Side-chain substitutions at a nanobody interface with a DUF4926 protein

The target is a DUF4926 domain-containing protein from Cyanophyceae: MKTPQLLDTIAIVKPISIDRLSLMESEYEFNGTLPVGLVGTIVNIHEHNREIDYLVEFADSDGCEFAIAYLQASEFITLQYELTAA

The starting binder is a 122-residue nanobody: QWQLVESGGGLVQAGGSLRLSCTASGHILRYLTNGWYRQTAGNEREWVAAIAINGRTKYADSVKGRFTISRDNAKNTVYLQMNSLKPEDTAVYYCAAGTRAVPTGEEDYYYWGQGTPVTVSS

Predicted starting complex, target first:
Amino acid sequence: MKTPQLLDTIAIVKPISIDRLSLMESEYEFNGTLPVGLVGTIVNIHEHNREIDYLVEFADSDGCEFAIAYLQASEFITLQYELTAA
Amino acid sequence: QWQLVESGGGLVQAGGSLRLSCTASGHILRYLTNGWYRQTAGNEREWVAAIAINGRTKYADSVKGRFTISRDNAKNTVYLQMNSLKPEDTAVYYCAAGTRAVPTGEEDYYYWGQGTPVTVSS
Repeated sequence: MKTPQLLDTIAIVKPISIDRLSLMESEYEFNGTLPVGLVGTIVNIHEHNREIDYLVEFADSDGCEFAIAYLQASEFITLQYELTAA
Repeated sequence: QWQLVESGGGLVQAGGSLRLSCTASGHILRYLTNGWYRQTAGNEREWVAAIAINGRTKYADSVKGRFTISRDNAKNTVYLQMNSLKPEDTAVYYCAAGTRAVPTGEEDYYYWGQGTPVTVSS
């Protein structure tokens, strides 16, 4: 069982409401949620009252950040090289 | 220790300006949502302004156009520039920080300062 770490690549496993996002000035329009399977990078880890939140940055295909949010570990899976290699 | 410390409060005449500062120890404010609240005796705390992790700002209608929230990441400090002050702005001002991108109330902030009093005389 893997503990998520800084700079890990993750994929969300639950829809994430845009209400939970800090959105960049972006031309992208979202239909209420970020979709399951969207890939992001952990950029900060924050603990409060024994709960751990992971700040995840989402970027478009050009590498431009369009959203950032704190997620709990239950809301994503960590992508490993074994899982993402062809 | 997780602490937020406000400074810059004081006595000012109506129409004047003050800049409040909020400095953190044990937190990196760049990775948090930051906000300012104010409170008069016997009342609930009133939201004033917020700055999101990505730097976007929001203001209560009562202060929009007069107050500016900003963040200096190198100094780990959040500011509230208060211009065109009115007697109604008299309050104790509190700095707050949390992880909720869109806070719905003060319960969404985990860290609070002890407050800095501001008095605006007519």

All structures and binding effects described here are computed, and none is measured. Numbering runs sequentially along each chain and follows no antibody scheme.

The site combines a helix and loop spanning target I18 to M24 with a strand surface bearing N44, H46, H48, L55, I68 and Y70. Binder Y31 in CDR1, I53 in CDR2, and T99, Y110 and Y111 in CDR3 meet the strands. Binder N54, R56, A101 and V102 face the helix and loop. The starting design serves as the current lead until a mutant surpasses it.

The binding prediction for A52L+V102D+Y110D is a loss. In the lead, binder A52 grazes target S22, V102 rests on target D19, and Y110 covers target H46 and H48. An aspartate facing D19 might be repelled, but the mutant cannot be placed reliably enough to tell.

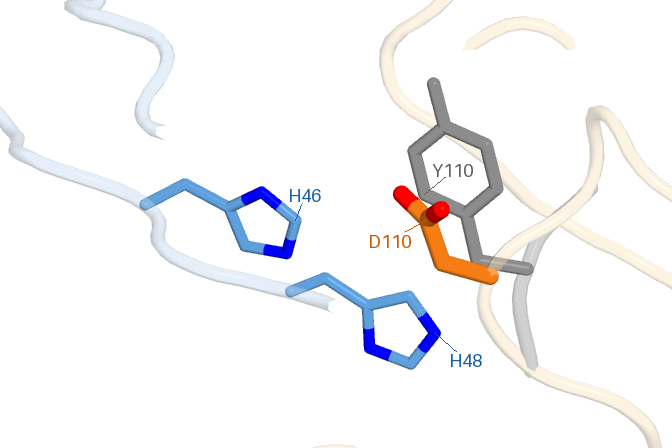
Y110D beside target H46 and H48, with the old side chain gray, the new one orange and target residues blue. The close-ups each come from a single predicted structure, whose polar contacts are dashed; only those that persist from model to model count as bonds in the text.

Against the current lead, R56P+Y110W+Y111M is predicted to make a far poorer binder. Its geometry is uncertain, although proline cannot reproduce the hydrogen bond from binder R56 to the target L23 backbone, and methionine is a poor replacement for Y111 as a polar partner of target H46.

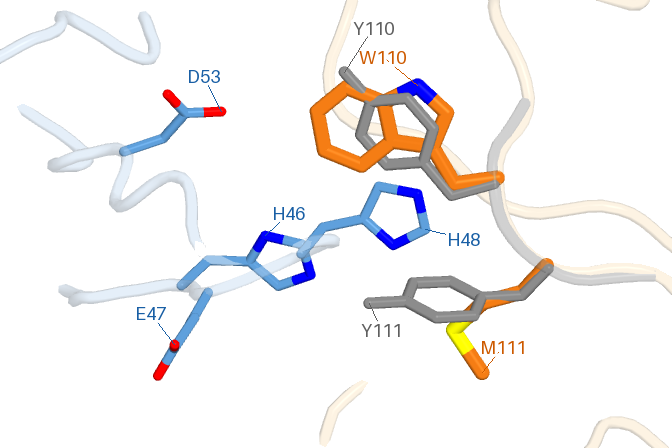
Y110W+Y111M laid onto the earlier pose, near target H46, E47, H48 and D53.

Carrying Y31H+Y111H, the nanobody is expected to bind worse than the lead. The smaller rings may cover less of target N44 and L55 at the first position, and of H46 at the second, though no dependable model shows this.

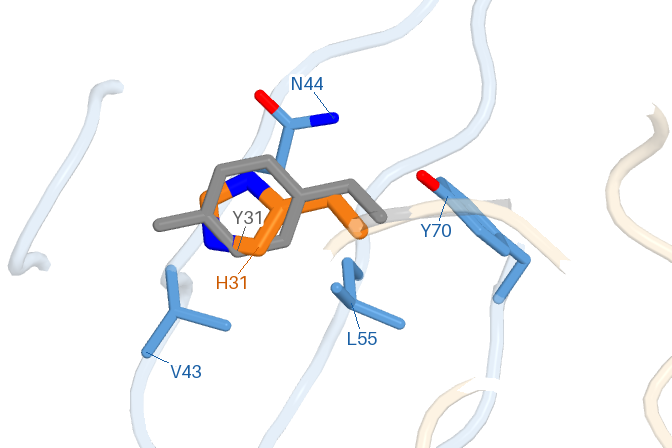
Y31H with target V43, N44, L55 and Y70.

The predicted interface of Y31F+N54S+R56Y is far worse than the lead's. The new contacts are unresolved, but both binder residues that hydrogen bond to the target L23 backbone are replaced at once, which could loosen CDR2.

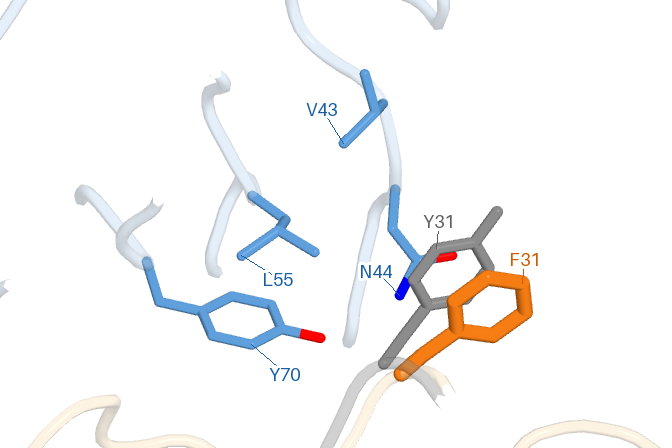
Y31F superimposed on the earlier pose, near target N44, L55 and Y70.

Under N54L+R56S+A101K, the modelled interface becomes weaker. Binder A101 originally fits against target R20, L21 and S22, where lysine could bring crowding and charge repulsion. Without a settled pose, its effect cannot be separated from those of the CDR2 substitutions.

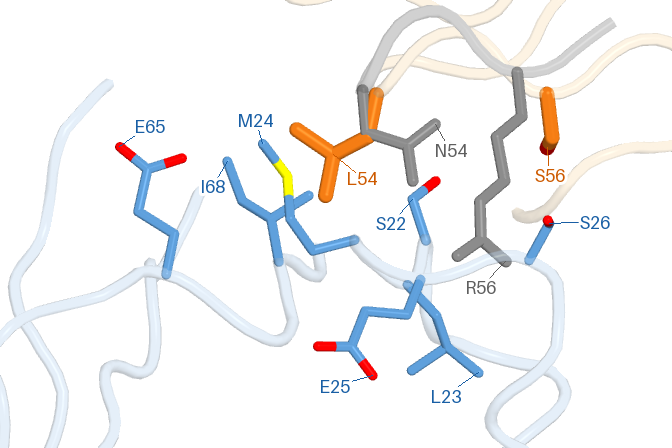
N54L+R56S with target S22, L23, M24, E65 and I68.

For Y31F+L32G, the prediction is a large loss. Binder L32 only brushes target H46 and Y70, so its contacts explain little, and the mutant's are uncertain. Glycine may leave CDR1 too flexible.

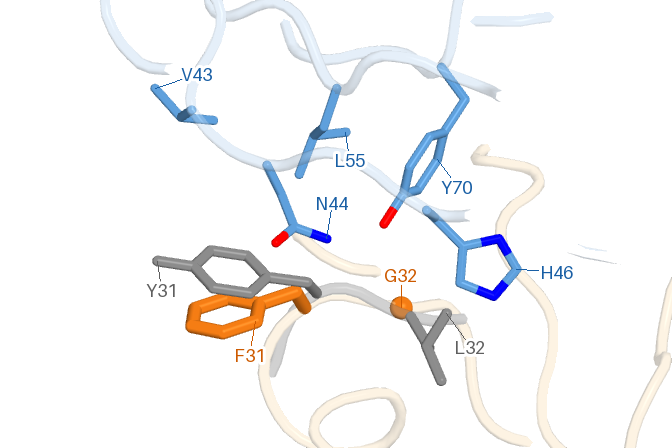
Y31F+L32G overlaid on the earlier pose, beside target N44, H46, L55 and Y70.

Y31W+L32S is predicted to leave the nanobody a poorer binder than the lead. No trustworthy arrangement emerges. Tryptophan may be too bulky against target N44 and L55, or serine may withdraw support that leucine gives the binder loop.

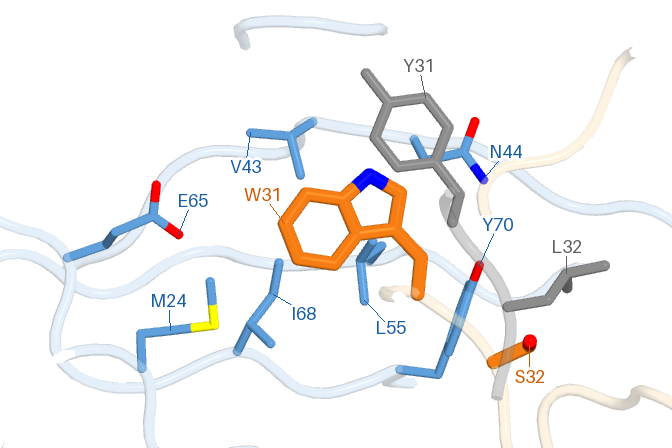
Y31W+L32S among target N44, L55, I68 and Y70.

With Y31F+T99R, computed binding is far worse than the lead's. The compact binder T99 sits against target H46 and Y70, and a long arginine may fit poorly between these rings, although its placement here is unknown.

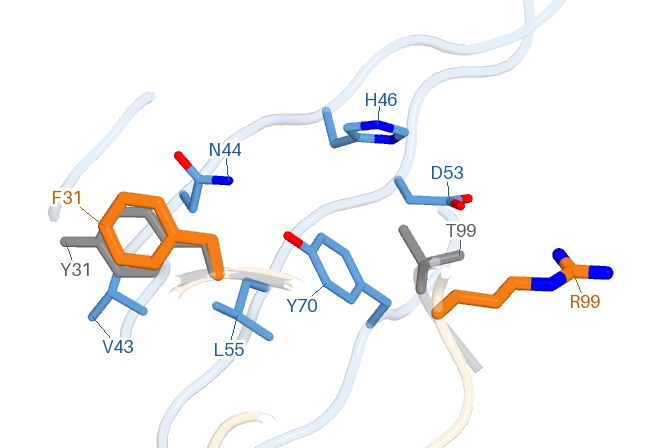
Y31F+T99R laid onto the earlier pose, with target N44, H46, D53, L55 and Y70.

The interface predicted for R56M+T99Y is also far worse. Methionine lacks the donor group that arginine offers the target L23 backbone, while tyrosine adds bulk beside target H46 and Y70. Either could matter, as the mutant has no well-defined binding mode.

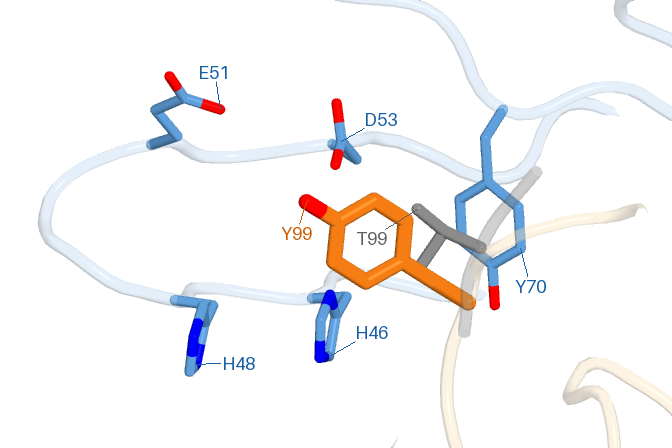
T99Y near target H46, H48, D53 and Y70.

Under N54I+V102K+Y111S, the modelled interface stays about as strong, and the lead is retained. Binder I54 keeps contact with target S22 and M24 but loses the bond to L23, K102 trades packing on target D19 for a hydrogen bond to the I18 backbone, and S111 makes no lasting contact. Target H46 instead gains packing from binder L32 and a hydrogen bond from Y110, which may offset the losses.

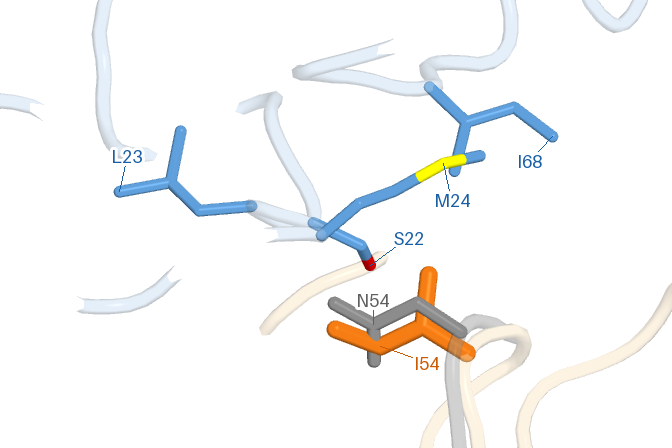
N54I beside target S22, L23, M24 and I68.

The binding prediction for N54L+R56G is a gain, and this mutant becomes the current lead. Both hydrogen bonds to target L23 disappear, and binder G56 merely skims target E25. However, binder L54 bonds through its backbone to target S22 and nestles against S22, L23, M24, E65, A67 and I68. Leucine appears to fill a largely nonpolar recess between loop and strand. Its presence in an earlier losing mutant suggests that R56S or A101K was the liability there.

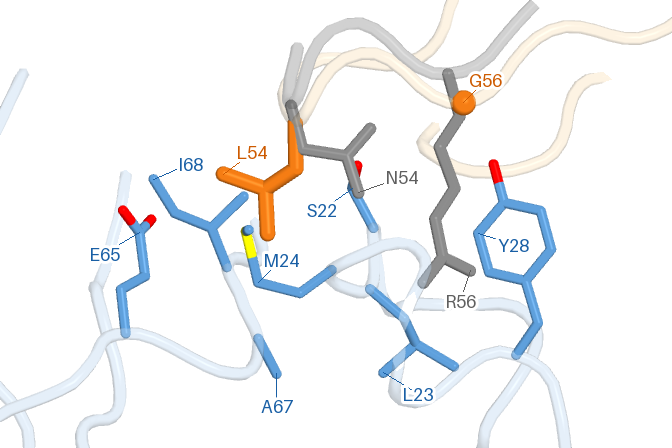
N54L+R56G with target S22, L23, M24, E65, A67 and I68.

Against this lead, Y31F+G56R+T57L is predicted to give a better binder, and all three substitutions are carried forward. Binder F31 preserves the packing on target N44 and L55 and the backbone hydrogen bond to Y70, so the hydroxyl seems dispensable. Neither R56 nor L57 of the binder touches the target consistently, leaving the gain unexplained by contacts.

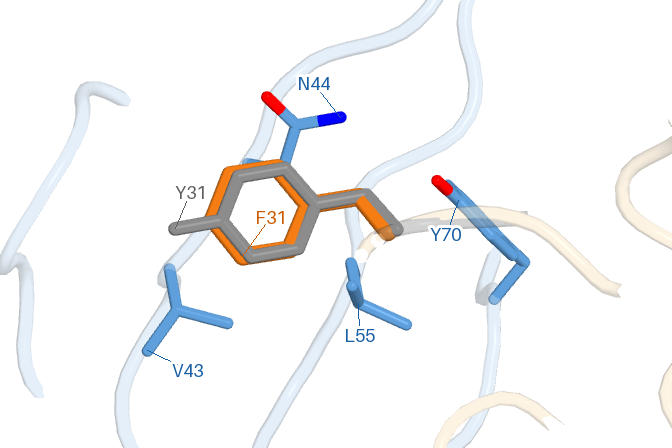
Y31F against target V43, N44, L55 and Y70.

Carrying L54N+T99N+T104R, the nanobody is expected to bind far worse than the current lead. Its pose is undetermined. Binder T104 has no stable target contact to lose, so suspicion falls more readily on removing the well-packed leucine or altering the threonine beside target H46 and Y70.

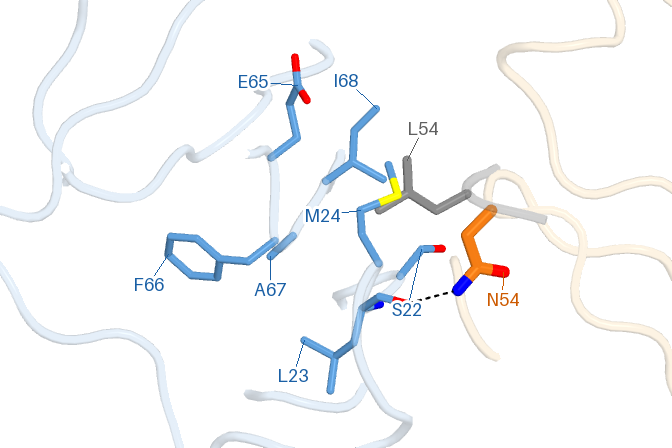
L54N near target S22, M24, A67 and I68.

The computed interface of L54N+T99R+V102N is likewise far worse. No reliable structure is available, but losing leucine from the recess while introducing arginine beside target Y70 could disturb CDR2 and CDR3 together. The effect of the asparagine facing target D19 cannot be judged separately.

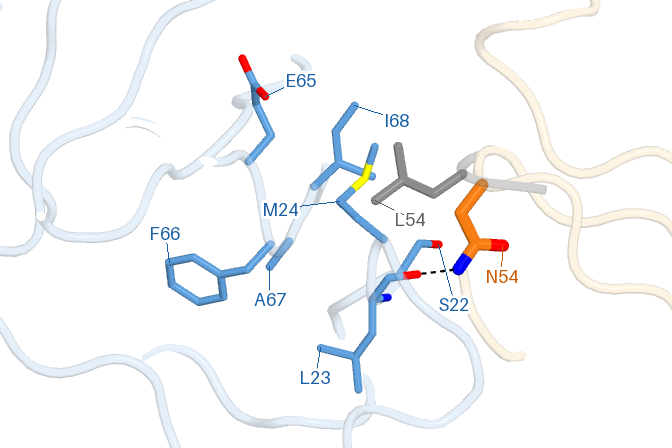
L54N with target L23, M24, E65 and I68.

Under L54N+Y110D, the predicted interface becomes much weaker. Binder N54 hydrogen bonds to target S22 and the L23 backbone, yet no longer packs against L23, E65, A67 or I68, and D110 retains target H48 but releases H46. Binder I53 loses a backbone bond to target S22 while gaining contact with L55, and binder Y111 newly engages target H48. The added polar contacts apparently fail to repay the lost packing.

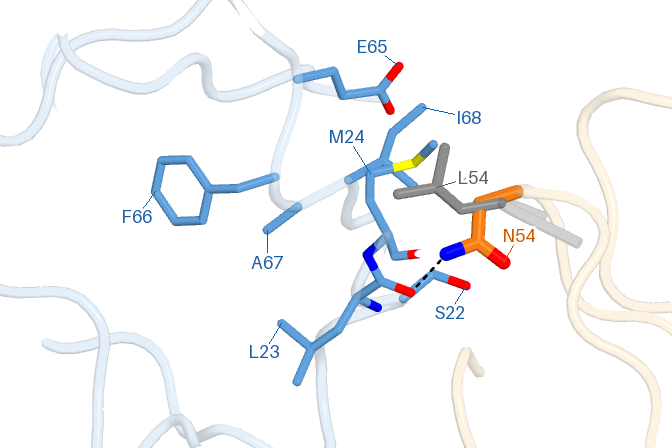
L54N alongside target S22, L23, M24, A67 and I68.

For F31Y+V102N+Y110D, the prediction is a gain, making this mutant the current lead. Binder Y31 keeps the contacts of phenylalanine, while N102 replaces valine's packing on target D19 with hydrogen bonds to the backbone of D19 and L21. Binder D110 rests on target H48 alone, and Y111 adds packing and a hydrogen bond to that histidine. The new backbone bonds plausibly help, although no substitution is isolated. Y110D is evidently tolerable in this combination.

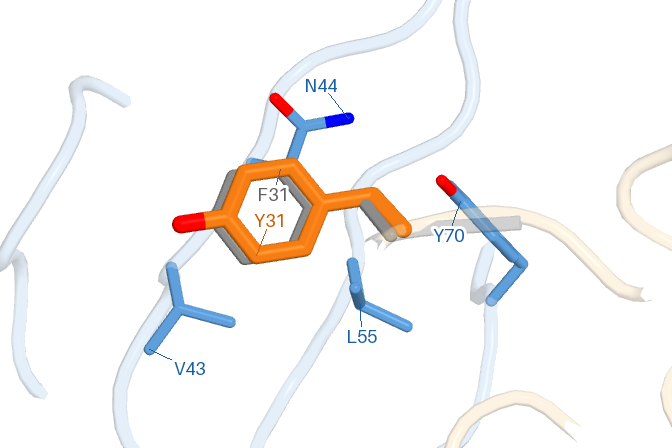
F31Y beside target V43, N44, L55 and Y70.

L32D+N102L+Y111N is predicted to make a far poorer binder than this lead. The new contacts are uncertain, but a leucine side chain cannot hydrogen bond to the target backbone at D19 and L21, and asparagine probably cannot span target H46 and H48 as tyrosine does. Binder D32 may also partly bury a charge.

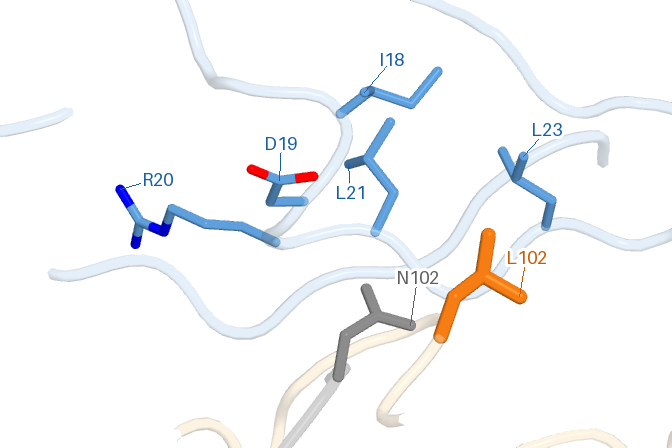
N102L near target I18, D19, R20 and L21.

With L54P+R56P+Y111F, expected binding is again far worse. The mutant has no convincing placement. Two prolines could distort CDR2, where the lead's L54 fills the recess and its R56 now lies against target Y28. Phenylalanine also lacks the hydroxyl for bonding to the target histidines.

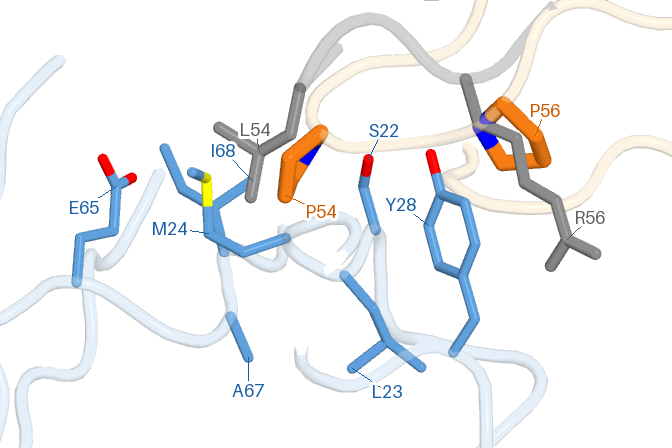
L54P+R56P overlaid on the earlier pose, with target S22, M24, Y28 and I68.

The modelled interface of T33V+A52K+T99R is far worse than the lead's. Binder R99 keeps contact with target H46 and Y70 and adds a salt bridge to D53, while V33 stays disengaged and K52 only grazes target S22. Binder L32 gains contact with target Y70, but binder R56 and D110 lose target Y28 and H48, respectively. The longer side chains may shift the nanobody at a cost that the salt bridge does not recover.

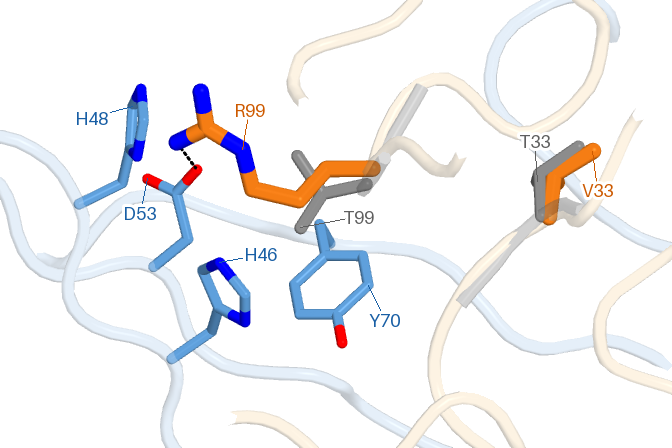
T99R+T33V with target H46, H48, D53 and Y70.

The best design of the series differs from the start by N54L+T57L+V102N+Y110D and is predicted to bind far better, with a confidently modelled interface: QWQLVESGGGLVQAGGSLRLSCTASGHILRYLTNGWYRQTAGNEREWVAAIAILGRLKYADSVKGRFTISRDNAKNTVYLQMNSLKPEDTAVYYCAAGTRANPTGEEDYDYWGQGTPVTVSS

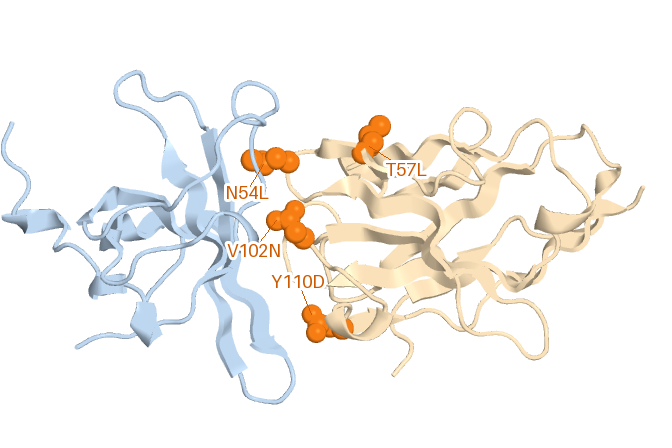
The final complex, with the target pale blue, the binder pale orange and side chains that differ from the start as orange spheres.

Along the target's helix and loop, the predictions favor leucine at binder position 54, reaching across to target A67 and I68, with binder I53 packed alongside. They also favor a small residue at binder 101 and asparagine at 102 to engage the backbone of target D19 and L21. On the strands, they favor tyrosine or phenylalanine at binder 31, compact threonine at 99, and tyrosine at 111 for target H46 and H48, while binder 110 can accept aspartate. The binder changes to avoid are bulky residues at 52 or 99, prolines in CDR2, glycine or polar residues at 32, and a return to asparagine at 54. Each of these preferences is inferred from substitutions made in combination.